How does a small protein grip a surface where greasy side chains lie among charges and exposed backbone? It has to cover the nonpolar patches while replacing the hydrogen bonds that polar groups would otherwise make with water. A site of loops, a helix and a strand on the MEKHLA domain-containing protein from Spizellomyces poses this problem for a 72-residue minibinder.

Target sequence: MWYHTPTTLGNVHRAIVSFHHYFNQTLVPFTARPSKNELLKVADTVYALPFIFLTHTGTPTGGHDPIYNFGNEKALSVFGRTPAELLQFPSRLSAGPDERTRREDFMREVAVKGCVKDYDCIRVKKDGSPLKMWDGYVWNVRDESGEIVGQAAMFKKWQDQ

Starting binder: NEEYLEQLVAKTENGEVLILYRYRDENGEERIKVVFYDSEGNQEEYELPASEMEKLPPEILEKARKVEAAAQ

All structures and binding effects here are computed, not measured, and may be mistaken. Each variant mutates the reference, the best binder so far, which at first is the starting design.

Would the variant with K to E at position 33 and Q to E at position 43 bind better or worse than the reference?

Result: Far worse, by prediction. In the reference, K33 rests on target P29, and Q43 hydrogen-bonds to target Q25 and the T26 backbone. The variant cannot be placed reliably. Added negative charge may be responsible, but neither mutation is isolated.

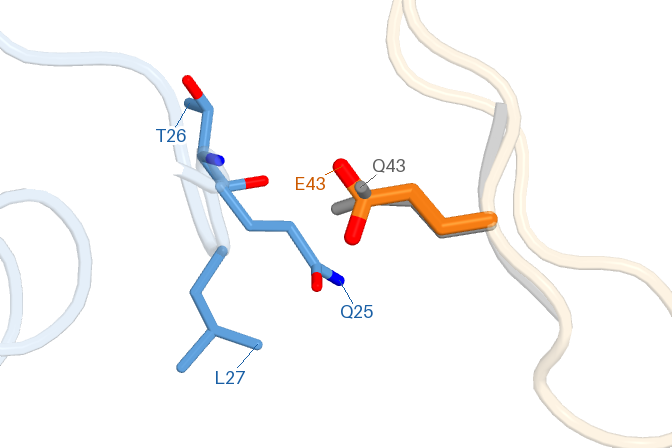
Q to E at position 43, overlaid on the reference pose, with the old side chain gray, the new orange, and target Q25, T26 and L27 blue. The close-ups each come from a single predicted structure, whose polar contacts are dashed; the discussion ignores those that don't recur across predictions.

Would you keep or drop the variant with Q to K at position 7 and E to N at position 40?

Result: Drop it; predicted binding suffers. Binder Q7 hydrogen-bonds to target T45 and the K41 backbone, whereas lysine reaches the P29 backbone. Loop position 40 retains its backbone bond to target K157, so position 7 is the likelier cause.

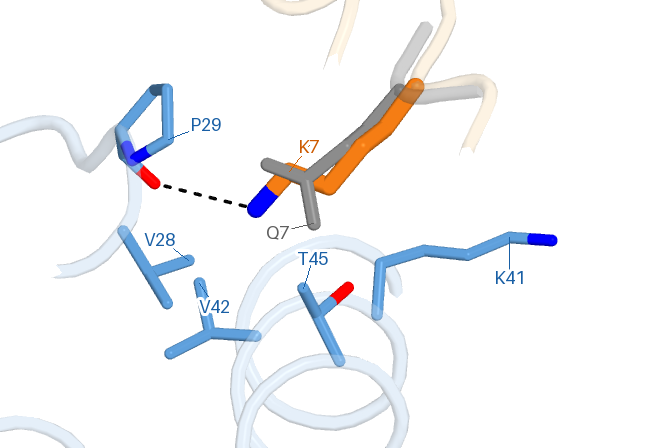
Q to K at position 7, with target P29, K41 and T45.

Is binding preserved with Y to I at position 37 and Q to Y at position 43?

Result: No, it is predicted to fall sharply. Binder Y37 and Q43 hydrogen-bond to the target backbone at L27 and T26, respectively. No dependable pose emerges, perhaps because both hydrogen-bonding partners are replaced together.

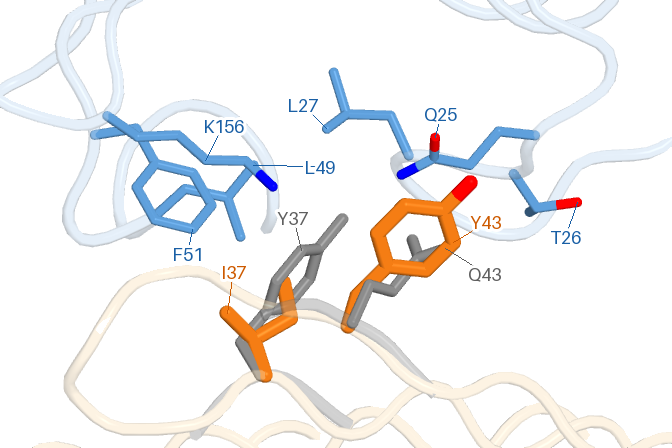
Y to I at position 37 and Q to Y at position 43, overlaid on the reference pose near target Q25, T26, L27 and F51.

Consider V to M at position 9. Does it raise, lower or preserve binding?

Result: It raises predicted binding, and this variant becomes the reference. From the binder's first strand, valine touches only target T45. The longer, flexible methionine also reaches A48 and L49, plausibly burying more nonpolar surface. Binder Y4 and Y21 gain contacts too.

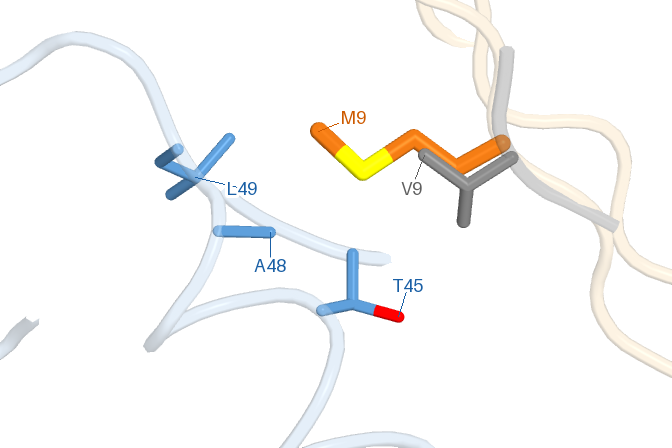
V to M at position 9, with target T45, A48 and L49.

Would N to W at position 1 with Y to M at position 37 bind better or worse?

Result: Much worse in the prediction, with no trustworthy pose. Binder N1 only grazes target R33, while Y37 lies against target F51 and bonds to the L27 backbone. Losing tyrosine seems costlier, though tryptophan may contribute.

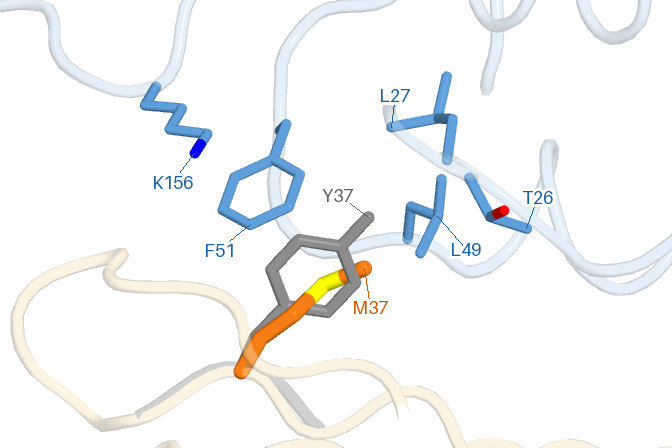
Y to M at position 37, overlaid on the reference pose near target L27 and F51.

Would you keep or drop Q to R at position 7 with E to Q at position 45?

Result: Drop it; modelled binding weakens. Like lysine, arginine trades the bond to target T45 for the P29 backbone. Binder Q45 holds the backbone of target T26 but loses its hydroxyl, which a charged acceptor may suit better. Either loss could matter.

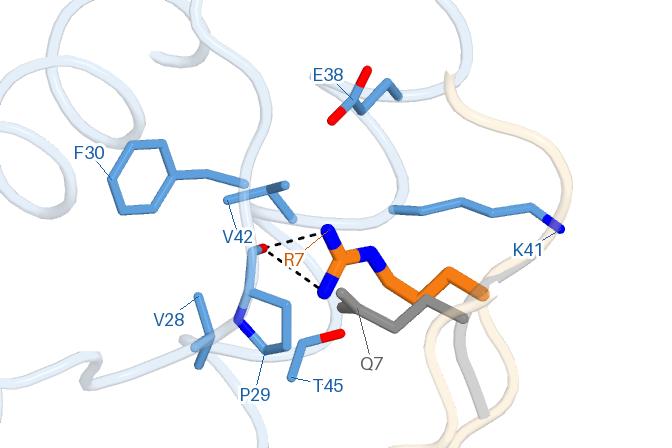
Q to R at position 7, with target P29, K41 and T45.

Is binding preserved with E to Q at position 2?

Result: No, it is predicted to decline. In the binder's opening loop, E2 leans on target T31, which glutamine only brushes. Binder Y4, M9 and Y21 also lose contacts, so the cause may not be local.

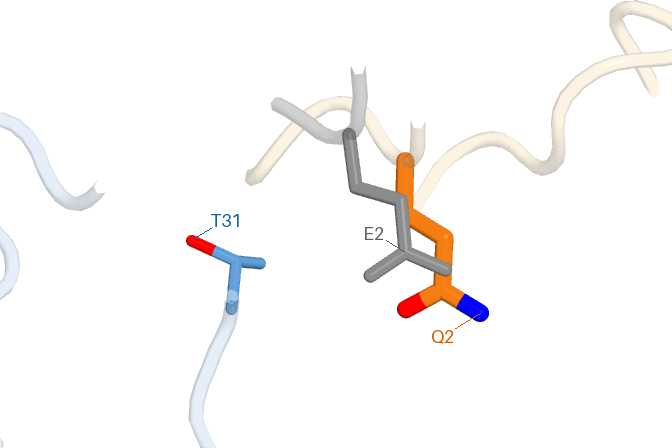
E to Q at position 2, with target T31.

Consider K to L at position 33. Does it raise, lower or preserve binding?

Result: It preserves computed binding, and the reference stands. Both side chains lie against target P29, suggesting that lysine's hydrocarbon stretch does the work and its charge is dispensable.

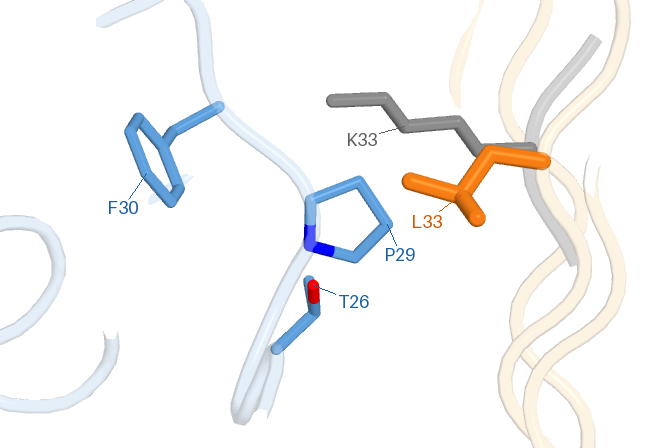
K to L at position 33, with target P29 and F30.

Would Y to F at position 37 with E to P at position 45 bind better or worse?

Result: Far worse, as modelled. Phenylalanine still meets target F51 but lacks the hydroxyl that bonds to the L27 backbone. Proline gives up the bonds to target T26 and may distort the binder's fourth strand. Their effects cannot be separated.

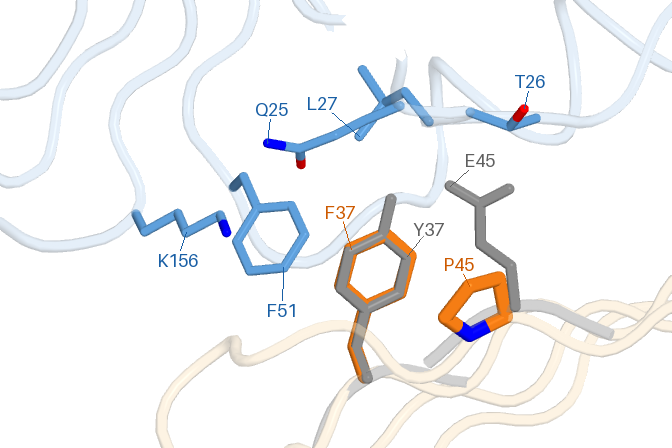
Y to F at position 37 and E to P at position 45, with target T26, L27 and F51.

Would you keep or drop E to H at position 2?

Result: Either way; predicted binding hardly shifts, so E2 stays. Histidine only skims target T31, just as glutamine does, and that contact cannot explain their different outcomes.

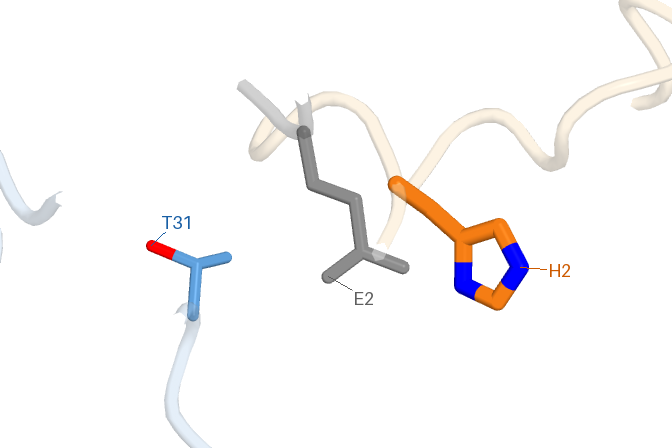
E to H at position 2, with target T31.

Is binding preserved with E to L at position 2?

Result: No, computed binding is reduced. Leucine maintains contact with target T31, while binder Y21 loses its bond to that residue's backbone. That bond also vanishes harmlessly with leucine at position 33, leaving the decline unexplained.

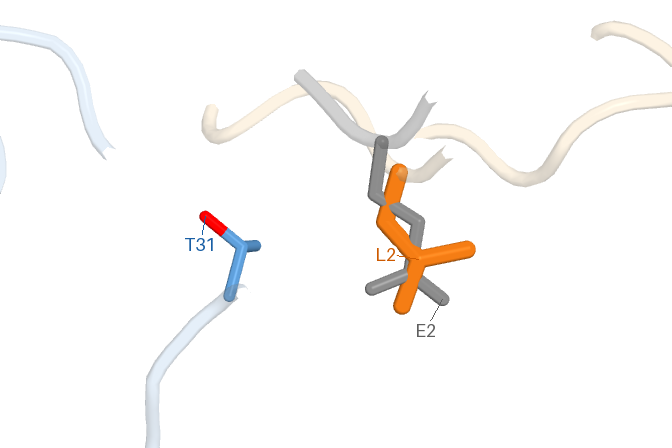
E to L at position 2, with target T31.

Consider M to T at position 9. Does it raise, lower or preserve binding?

Result: It lowers predicted binding. Threonine adds a hydrogen bond to target T45 but, like valine, falls short of A48 and L49. Nonpolar reach appears to be worth more here than that bond.

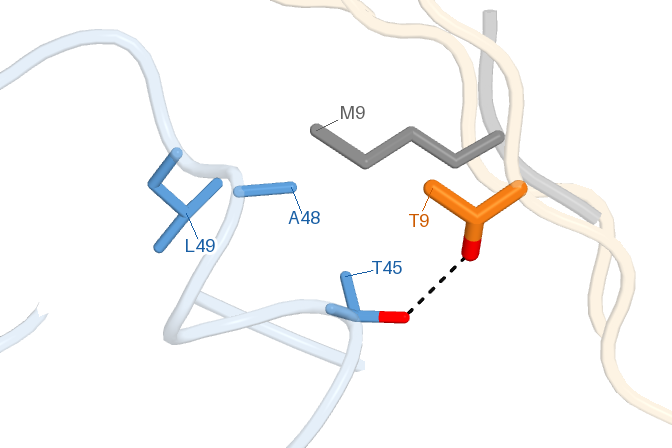
M to T at position 9, with target T45, A48 and L49.

Would Y to Q at position 4 with I to L at position 19 bind better or worse?

Result: Neither; the prediction is about the same, and the reference stays. Binder Q4 touches target E38 but lets go of N37 and K41. Leucine, similar to isoleucine in size and greasiness, still covers target V28, P29 and T45.

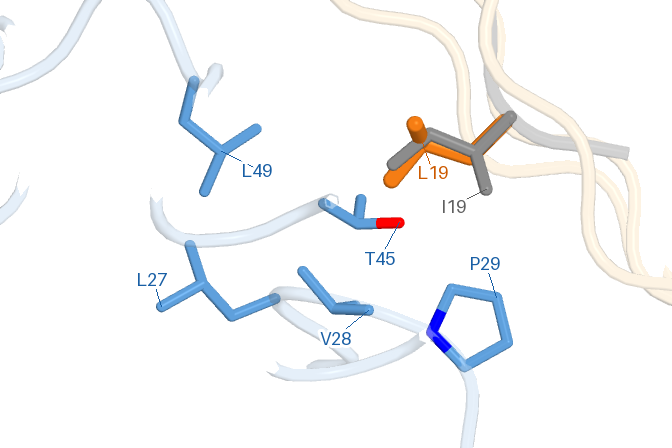
I to L at position 19, with target V28, P29 and T45.

Would you keep or drop Y to F at position 4 with V to L at position 35?

Result: Either way; expected binding holds steady, and the pair is not adopted. Binder F4 meets only target E38 here, while L35 takes over valine's contacts with target T26 and P29. Both positions seem to tolerate conservative changes.

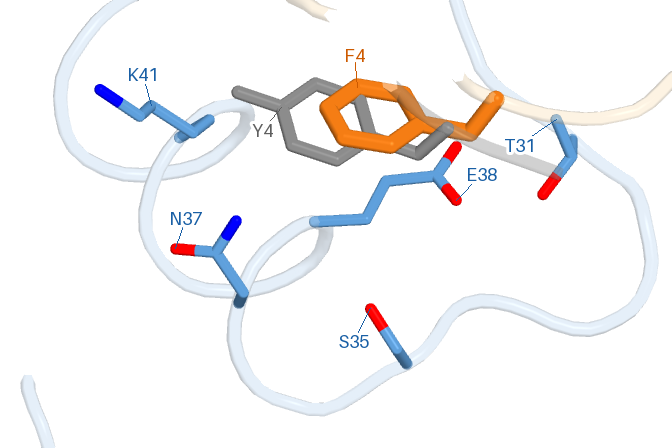
Y to F at position 4, with target N37, E38 and K41.

Is binding preserved with K to M at position 11 and G to Q at position 41?

Result: Yes, essentially preserved in the prediction; the reference is unchanged. Methionine exchanges a bond to the backbone of target A48 for contact with P50. Binder Q41 retains its backbone bond to target K156 and adds packing against F51 and K156. Gains and losses may cancel.

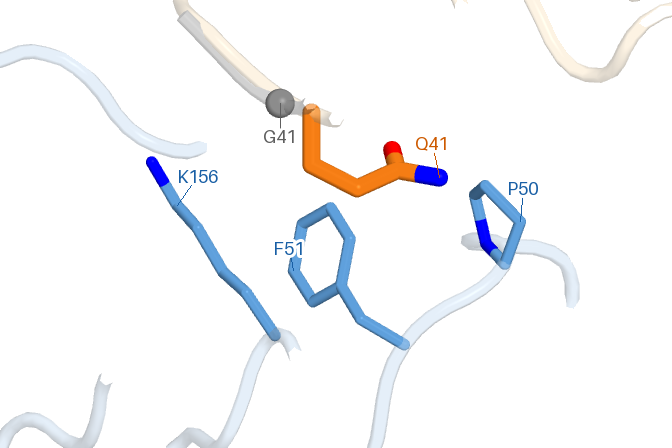
G to Q at position 41, with target F51 and K156.

Consider Y to F at position 4 with Y to Q at position 21. Does the pair raise, lower or preserve binding?

Result: It raises predicted binding, and both mutations join M9 in the reference. Binder F4 retains contact with target N37, E38 and K41. Binder Q21 stays against target P29 and F30 but loses tyrosine's bonds to T31 and E38. Meanwhile, binder N1 gains a hydrogen bond to target R33, and binder K33 one to the backbone of target F30. The smaller Q21 may let the interface resettle, but it is never tested alone.

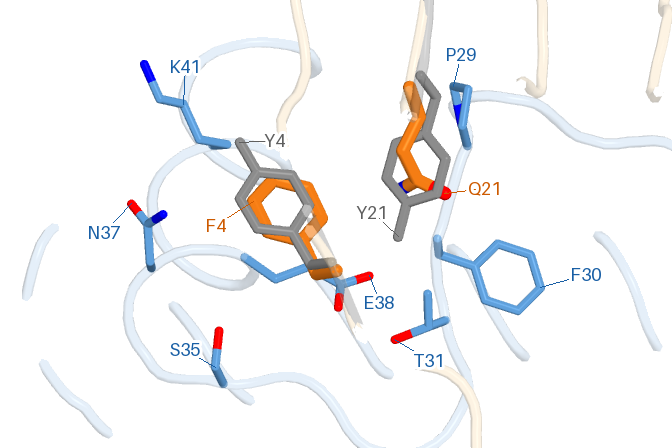
Y to F at position 4 and Y to Q at position 21, with target P29, F30, N37, E38 and K41.

Would E to N at position 2 with I to Q at position 19 bind better or worse?

Result: Far worse by computation, with the pose left uncertain. Binder E2 touches target T31, and I19, on the second strand, covers target V28, P29 and T45. Burying an amide on that largely nonpolar patch is probably costly, though position 2 may share the blame.

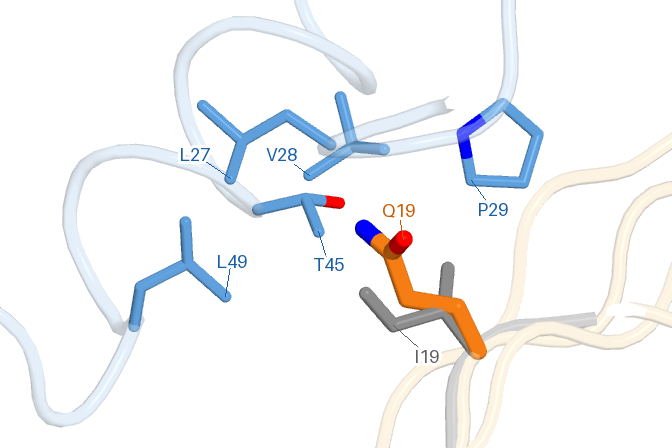
I to Q at position 19, overlaid on the reference pose near target V28, P29 and T45.

Would you keep or drop I to F at position 19?

Result: Drop it; predicted binding suffers. The ring retains isoleucine's contacts and adds target L49, but binder M9 loses touch with target T45 and L49. The extra bulk seems to crowd a useful neighbor.

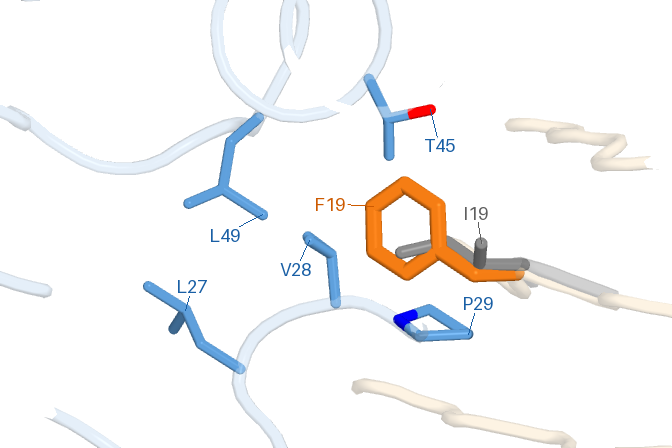
I to F at position 19, with target V28, P29, T45 and L49.

The best design overall carries Y to F at position 4, V to M at position 9 and Y to Q at position 21. Its interface is confidently modelled, and it is predicted to bind far better than the starting design.

Final binder: NEEFLEQLMAKTENGEVLILQRYRDENGEERIKVVFYDSEGNQEEYELPASEMEKLPPEILEKARKVEAAAQ

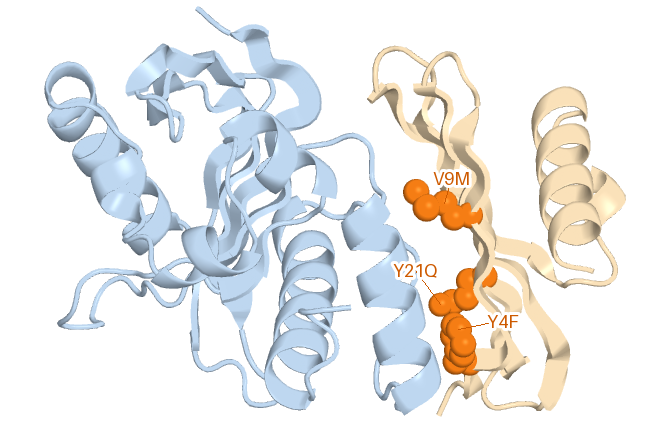
The final complex, with the target pale blue, the binder pale orange and the mutated side chains as orange spheres.

The predictions favor a nonpolar center with polar edges. In the center, binder position 9 does best with a long, flexible side chain reaching target T45, A48 and L49. Position 19 suits a medium aliphatic residue over target V28 and P29. Nearby, binder F4 and Q21 are favored as a pair, and positions 33 and 35 tolerate leucine against target P29.

At the edges, the predictions favor retaining binder Q7 against target T45, binder Y37 against target L27 and F51, and binder Q43 and E45 against target T26, although this evidence comes from paired mutations. They disfavor short side chains at position 9, aromatic bulk at 19, and glutamine or leucine at 2. Less certainly, they also argue against a polar residue at 19, a long positive side chain at 7, and giving up hydrogen bonds to the target's loop at T26 and L27.